# Fitting a nanobody to a Cupriavidus ABM domain

How can one binder satisfy charged side chains, a nonpolar patch and the exposed backbone of a strand all at once? That was the problem posed by this site on an ABM domain-containing protein from Cupriavidus.

The target: MIKEIAQITIKPGMDKQFEHGVSQATPLFLRSHGCHGVQLFRSIEQPDQYTLVVDWETVDDHMVLFRESPEFQQWRGLVAETFAAPPHVHHESKVL

The starting nanobody: EVQLLESGGGEVQPGGSLRLSCAASGFTVSTSLMSWYRQAPGKQREWVSTISRSGRIHYAESVKGRFTISRDNAKNTLYLQMSSLRAEDTAVYYCATFRDLDSGGGGDWESYWGQGTLVTVKP

The two are predicted to dock like this:
Amino acid sequence: MIKEIAQITIKPGMDKQFEHGVSQATPLFLRSHGCHGVQLFRSIEQPDQYTLVVDWETVDDHMVLFRESPEFQQWRGLVAETFAAPPHVHHESKVL
Amino acid sequence: EVQLLESGGGEVQPGGSLRLSCAASGFTVSTSLMSWYRQAPGKQREWVSTISRSGRIHYAESVKGRFTISRDNAKNTLYLQMSSLRAEDTAVYYCATFRDLDSGGGGDWESYWGQGTLVTVKP
Repeated sequence: MIKEIAQITIKPGMDKQFEHGVSQATPLFLRSHGCHGVQLFRSIEQPDQYTLVVDWETVDDHMVLFRESPEFQQWRGLVAETFAAPPHVHHESKVL
Repeated sequence: EVQLLESGGGEVQPGGSLRLSCAASGFTVSTSLMSWYRQAPGKQREWVSTISRSGRIHYAESVKGRFTISRDNAKNTLYLQMSSLRAEDTAVYYCATFRDLDSGGGGDWESYWGQGTLVTVKP
């Protein structure tokens, strides 16, 4: 089990549109092979910044299967307009 | 410089047909993931269809059997053939492509969108 960590900065005034887009995209993630959870966090210090955390069984479930799926294209259509910059995306493993 | 220019929108009667074009420059359509999206007034942008880098084609359920995505390598152009059009197909249609960014070695990506072409299906 690994975590996808997406660090996302949102255009001024588009936070509600972005949050709604993530809410609508949550089933797209959860029905994808190897996905076990989706959480969205908003930075307290910099409220235009969010962290999306997605639980995957493997990195390839995210980077190969999901990235090539129509679910990923649907996700991008729901949120890409709201991004102030390209999202920064990386993977972490839980150690404790 | 990636650029995308949609054309072919217009007014059409219910049951009619239109073909949308997306002329691309700065990258090669035939080896890129290409998508169509649409946005009706007051609605969120909705995915319509994708042709993947490997050539696999997917459609949104609402358009399956009525719309056909295709590309022309010689013209570096993406197409959307729309038939059996309905009032609910009225929207601005956008073509899009995406570029994976290698900085940091992660999954960063950025999107490129055209300015859109309006399709109006009269009631």

All structures and binding effects here came from computation rather than measurement. Residues were numbered sequentially along each chain, without an antibody scheme.

At the outset, the nanobody's framework lay against the target helix carrying Q73, while CDR3 reached from the target's R67 and R76 to its strand at V89.

## D100->E and S111->P

Swapping in D100->E and S111->P, both in CDR3, left a far weaker predicted binder. D100 had formed a salt bridge with target R67, while S111 had grazed target A80. No reliable pose emerged, so the longer acid and the rigid proline both remained suspects.

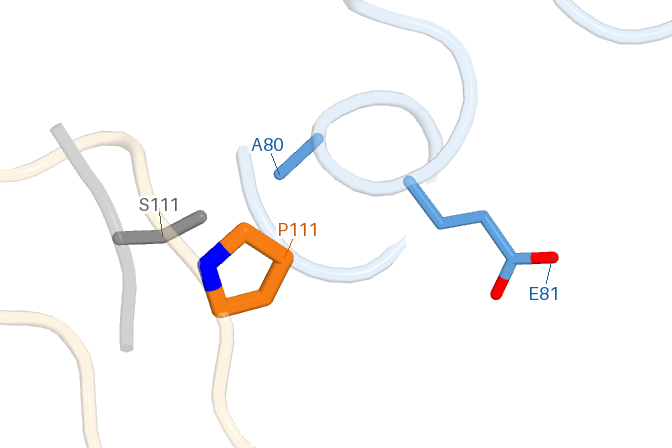
S111->P beside target A80 and E81, with the old side chain gray, the new one orange and target residues blue. Throughout, dashed lines are the polar contacts of just the one model drawn; the description keeps to bonds found in a majority of the models.

## L33->R and D108->S

L33->R with D108->S versus the running best: far weaker, as modelled. In CDR1, L33 had rested against target Q73. In CDR3, D108 had touched target H88 and hydrogen-bonded to the V89 backbone. Either loss could have mattered, but this design could not be placed with confidence.

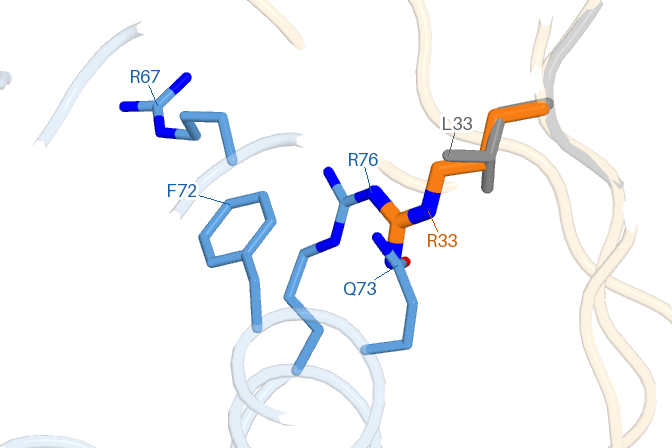
L33->R, laid onto the earlier pose, with target R67, F72, Q73 and R76.

## W109->F and S111->R

Checked in silico, W109->F with S111->R looked like a large downgrade. W109 had nestled among target F72, R76, A80, F83 and P87. The new pose was uncertain, but a smaller ring may have underfilled that patch, or the added arginine may have repelled target R76.

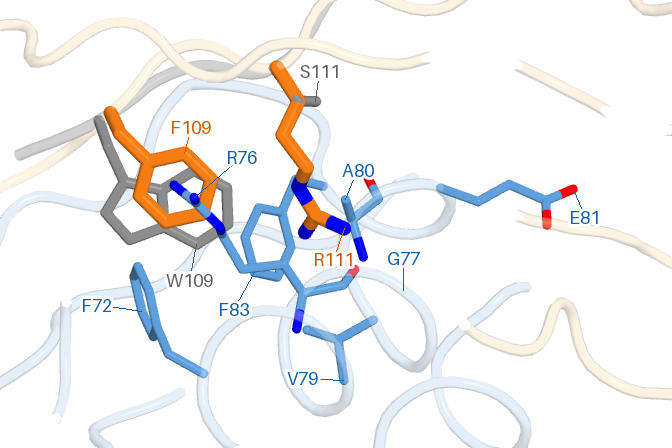
W109->F and S111->R, laid onto the earlier pose, with target F72, R76, A80 and F83.

## G107->N

When G107->N was introduced, the predicted verdict was severe impairment. This CDR3 glycine had used its backbone to hydrogen-bond with target R67 and V89. With no dependable pose for asparagine, the cause stayed unclear.

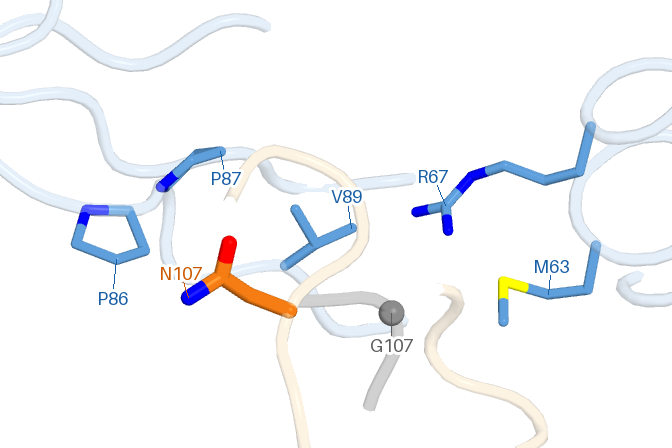
G107->N, laid onto the earlier pose, with target M63, R67 and V89.

## G107->D

Swapping in G107->D left a weaker predicted binder. Aspartate kept the backbone bond to target V89, hydrogen-bonded to H62 and formed a salt bridge with R67. However, it also approached target E4, whose like charge may have outweighed those gains.

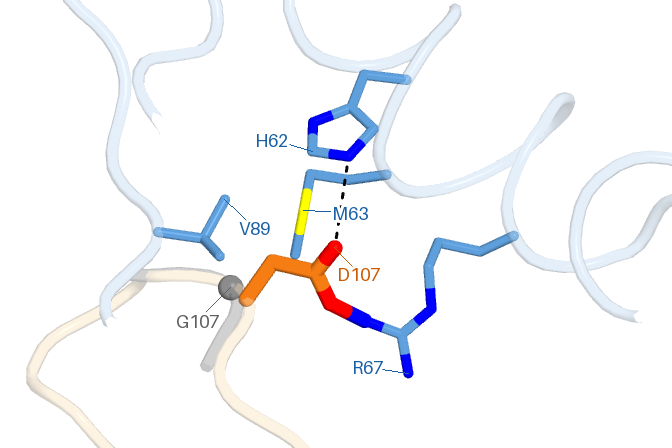
G107->D with target H62, M63, R67 and V89.

## H58->N and S111->D

H58->N with S111->D versus the running best: stronger, by prediction. In CDR2, asparagine touched target P70 as histidine had. Where serine had only brushed target A80, D111 formed a salt bridge with target R76.

Elsewhere, binder S35 and Y37 gained hydrogen bonds to target Q73, and binder T97 gained one to target R76, while binder L101 eased away from target P86. The new charge pair was a plausible cause, although the replacements came together. Both were carried forward in the new running best.

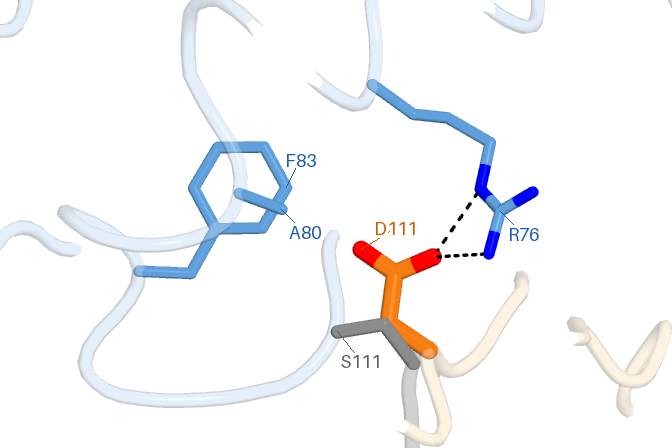
S111->D with target R76, A80 and F83.

## G106->M and G107->L

Checked in silico, G106->M with G107->L looked like a major downgrade. Methionine reached target H88, and leucine met target M63, V89 and H91 while keeping glycine's backbone bonds. These added contacts did not explain the decline.

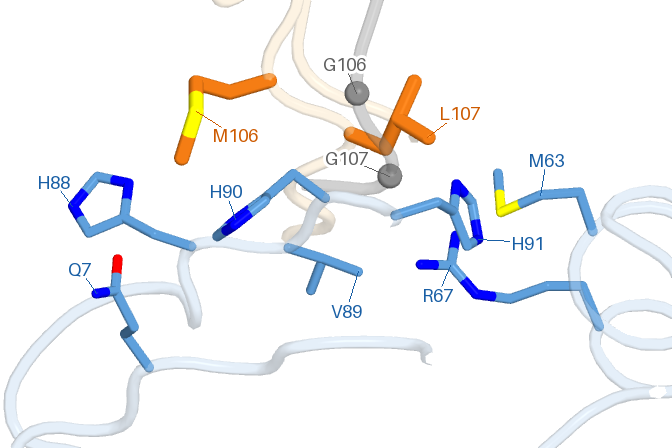
G106->M and G107->L with target M63, H88, V89 and H91.

## G106->Y and G107->L

With G106->Y and G107->L introduced, the computed verdict was impairment. Tyrosine lay against target H88 and H90, where glycine had only skimmed M63 and V89, and leucine behaved as before. Perhaps the loop needed flexibility at 106, but that position was never changed alone.

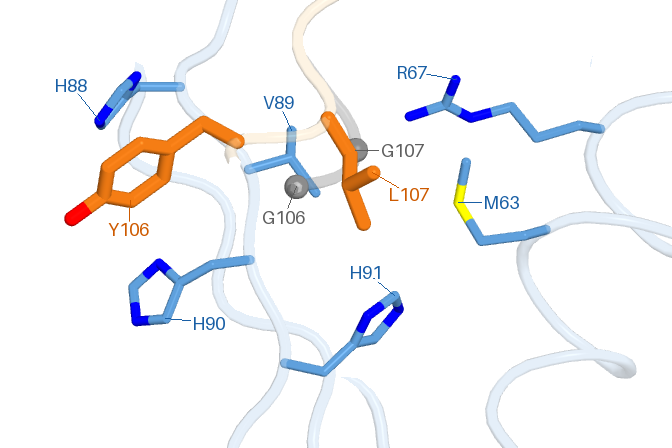
G106->Y and G107->L with target M63, H88, V89 and H90.

## N58->H and D108->P

Swapping in N58->H and D108->P left a much weaker binder in the model. Histidine still touched target P70. Proline stayed against target H88 but could not make aspartate's hydrogen bonds to H88 and V89, and binder G107 lost its bond to target R67. Those polar losses may have loosened CDR3.

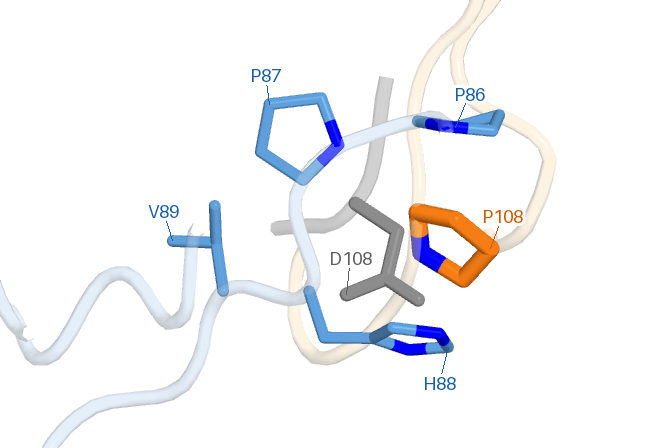
D108->P with target P86, P87, H88 and V89.

## D111->I

D111->I versus the running best: far weaker, as computed. Isoleucine had no charge to sustain the salt bridge with target R76, and no convincing pose was found. This lone replacement supported the inference that the aspartate mattered.

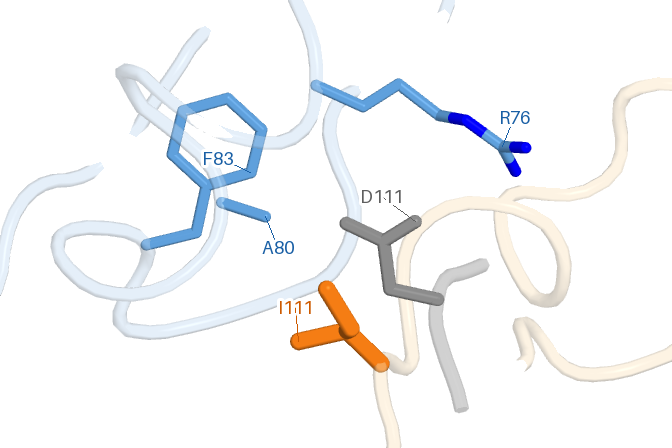
D111->I with target R76, A80 and F83.

## L33->W

Checked in silico, L33->W looked like a wash. Tryptophan touched target E68 and Q73, just as leucine had. A few contacts appeared elsewhere, including a hydrogen bond from binder R56 to the target's E68 backbone. The extra bulk seemed merely tolerated, and leucine stayed.

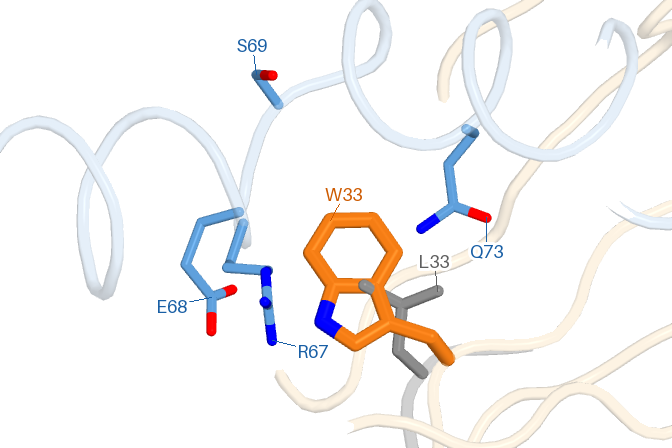
L33->W with target R67, E68, S69 and Q73.

## N58->H and L101->P

Once N58->H and L101->P were introduced, the predicted verdict was heavy impairment. Histidine kept the contact with target P70, while proline lost leucine's faint touch on target P86. Binder W109 gained a backbone bond to target P87, but binder G107 and D108 lost bonds to target R67 and V89, respectively. Proline may have reshaped CDR3, though histidine could have contributed.

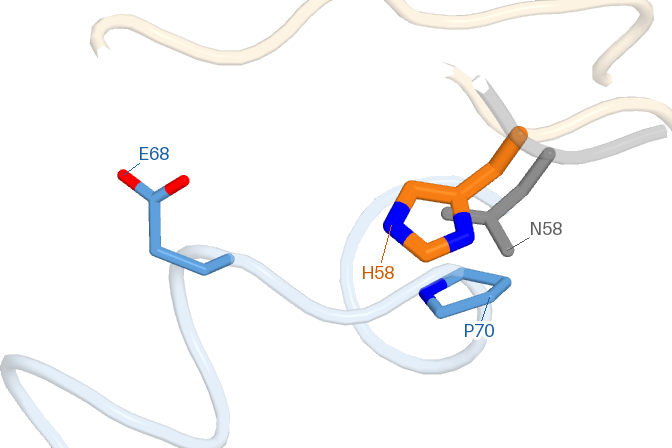
N58->H with target E68 and P70.

## F98->W and E110->M

Swapping in F98->W and E110->M left an about equally good predicted binder. In CDR3, tryptophan kept phenylalanine's contacts with target F72 and R76 and added R67. Methionine leaned on target P86 as glutamate had, suggesting that this contact needed no charge. Neither replacement was kept.

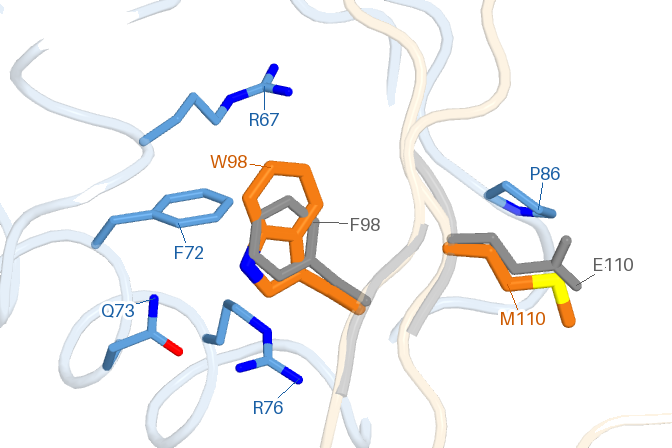
F98->W and E110->M with target R67, F72, R76 and P86.

## D108->L and Y112->W

D108->L with Y112->W versus the running best: much weaker, by prediction. Leucine touched target P86 and H88 but gave up the hydrogen bonds to H88 and V89. Tryptophan made no lasting contact, where tyrosine had grazed target R76. The lost hydrogen bonds seemed the likelier cause, though that was not isolated.

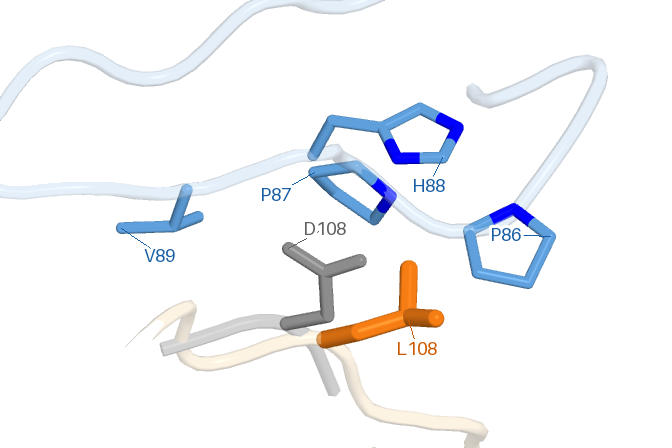
D108->L with target P86, P87, H88 and V89.

## S35->P and G107->A

Checked in silico, S35->P with G107->A looked like a downgrade. Alanine preserved glycine's backbone bonds and touched target M63 and V89. Proline, in CDR1, removed serine's hydrogen bond to target Q73 and may have strained the nanobody's own strand, but the two replacements' effects could not be separated.

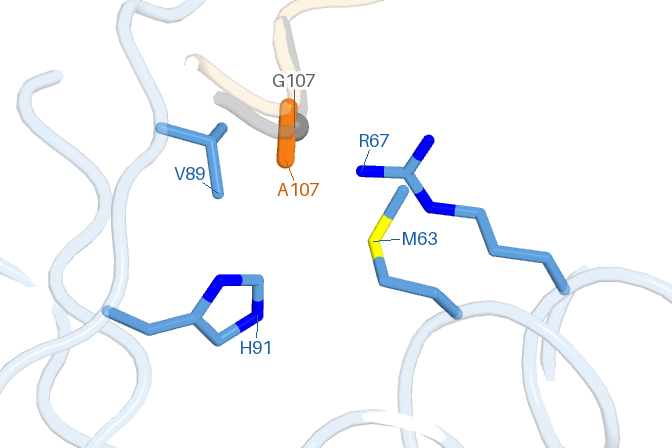
G107->A with target M63, R67, V89 and H91.

## G107->Y

When G107->Y was introduced, the computed verdict was improvement. Where glycine had offered only backbone, tyrosine settled against target M63, R67 and V89 and hydrogen-bonded to R67 through its side chain. Its backbone held target V89 and gained a bond to H88.

Binder W109 added contact with target W75 and a backbone bond to P87, while leaving R67, and binder D108 lost its packing against target H88 and its bond to V89. An uncharged ring with a polar tip apparently suited this partly nonpolar, partly charged surface. The design became the running best.

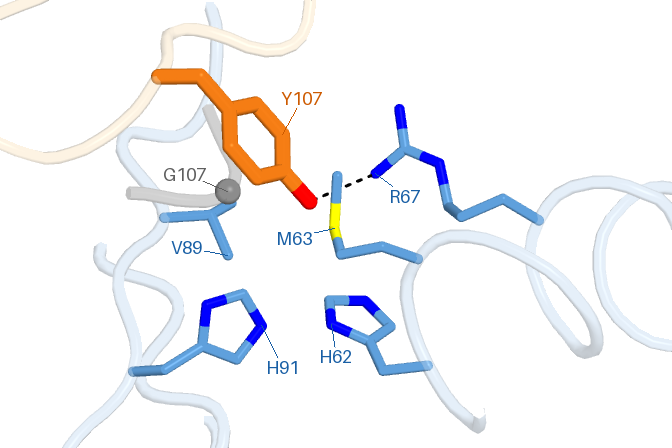
G107->Y, with the old binder laid onto the new pose, beside target M63, R67 and V89.

## T50->L

Swapping in T50->L left a weaker predicted binder. In CDR2, leucine kept threonine's contact with target Q73 and added P70. However, binder Y107 lost its hydrogen bond to target R67 and its packing against R67 and V89. The larger side chain may have shifted the nanobody at CDR3's expense, and threonine stayed.

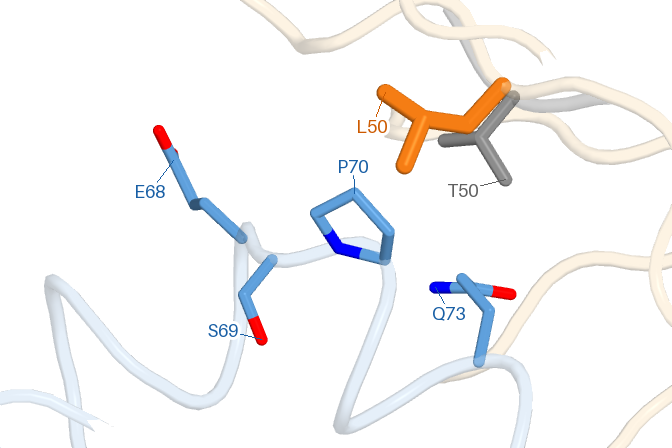
T50->L with target E68, S69, P70 and Q73.

## H58->N, G107->Y and S111->D together

The best design overall carried these three replacements and was predicted to bind far better than the start, with a confidently modelled interface.

Its sequence: EVQLLESGGGEVQPGGSLRLSCAASGFTVSTSLMSWYRQAPGKQREWVSTISRSGRINYAESVKGRFTISRDNAKNTLYLQMSSLRAEDTAVYYCATFRDLDSGGGYDWEDYWGQGTLVTVKP

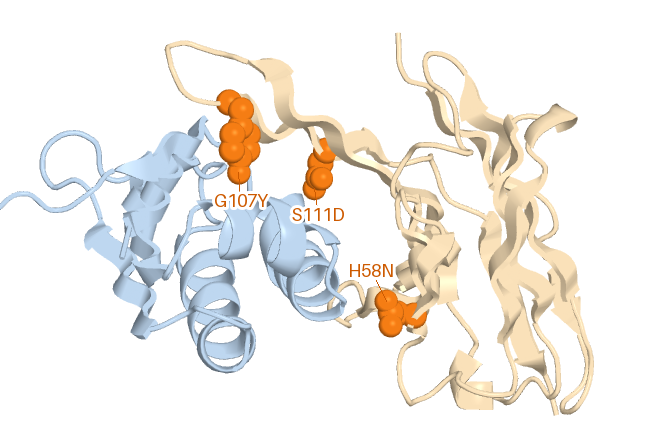
The whole final complex, with the target pale blue, the binder pale orange and the side chains that differ from the start as orange spheres.

So what did this target want? The predictions favored a CDR3 that paired acids with the target's arginines: D111 with R76 and, less directly tested, D100 with R67. They also favored aromatic rings, with binder W109 in the patch around target F72 and F83, and binder Y107 across target M63, R67 and V89. Small polar residues completed the favored interface, with binder D108 at target H88, binder S35 and T50 joining framework Y37 around target Q73, and binder N58 at target P70.

Larger rings at binder positions 33 and 98 were tolerated without predicted gain. The predictions disfavored asparagine or aspartate at 107, isoleucine at 111 and leucine at 50. Every design that introduced proline or replaced G106 or D108 also fared worse, although always alongside another replacement. Extra contacts alone were a poor guide to predicted binding.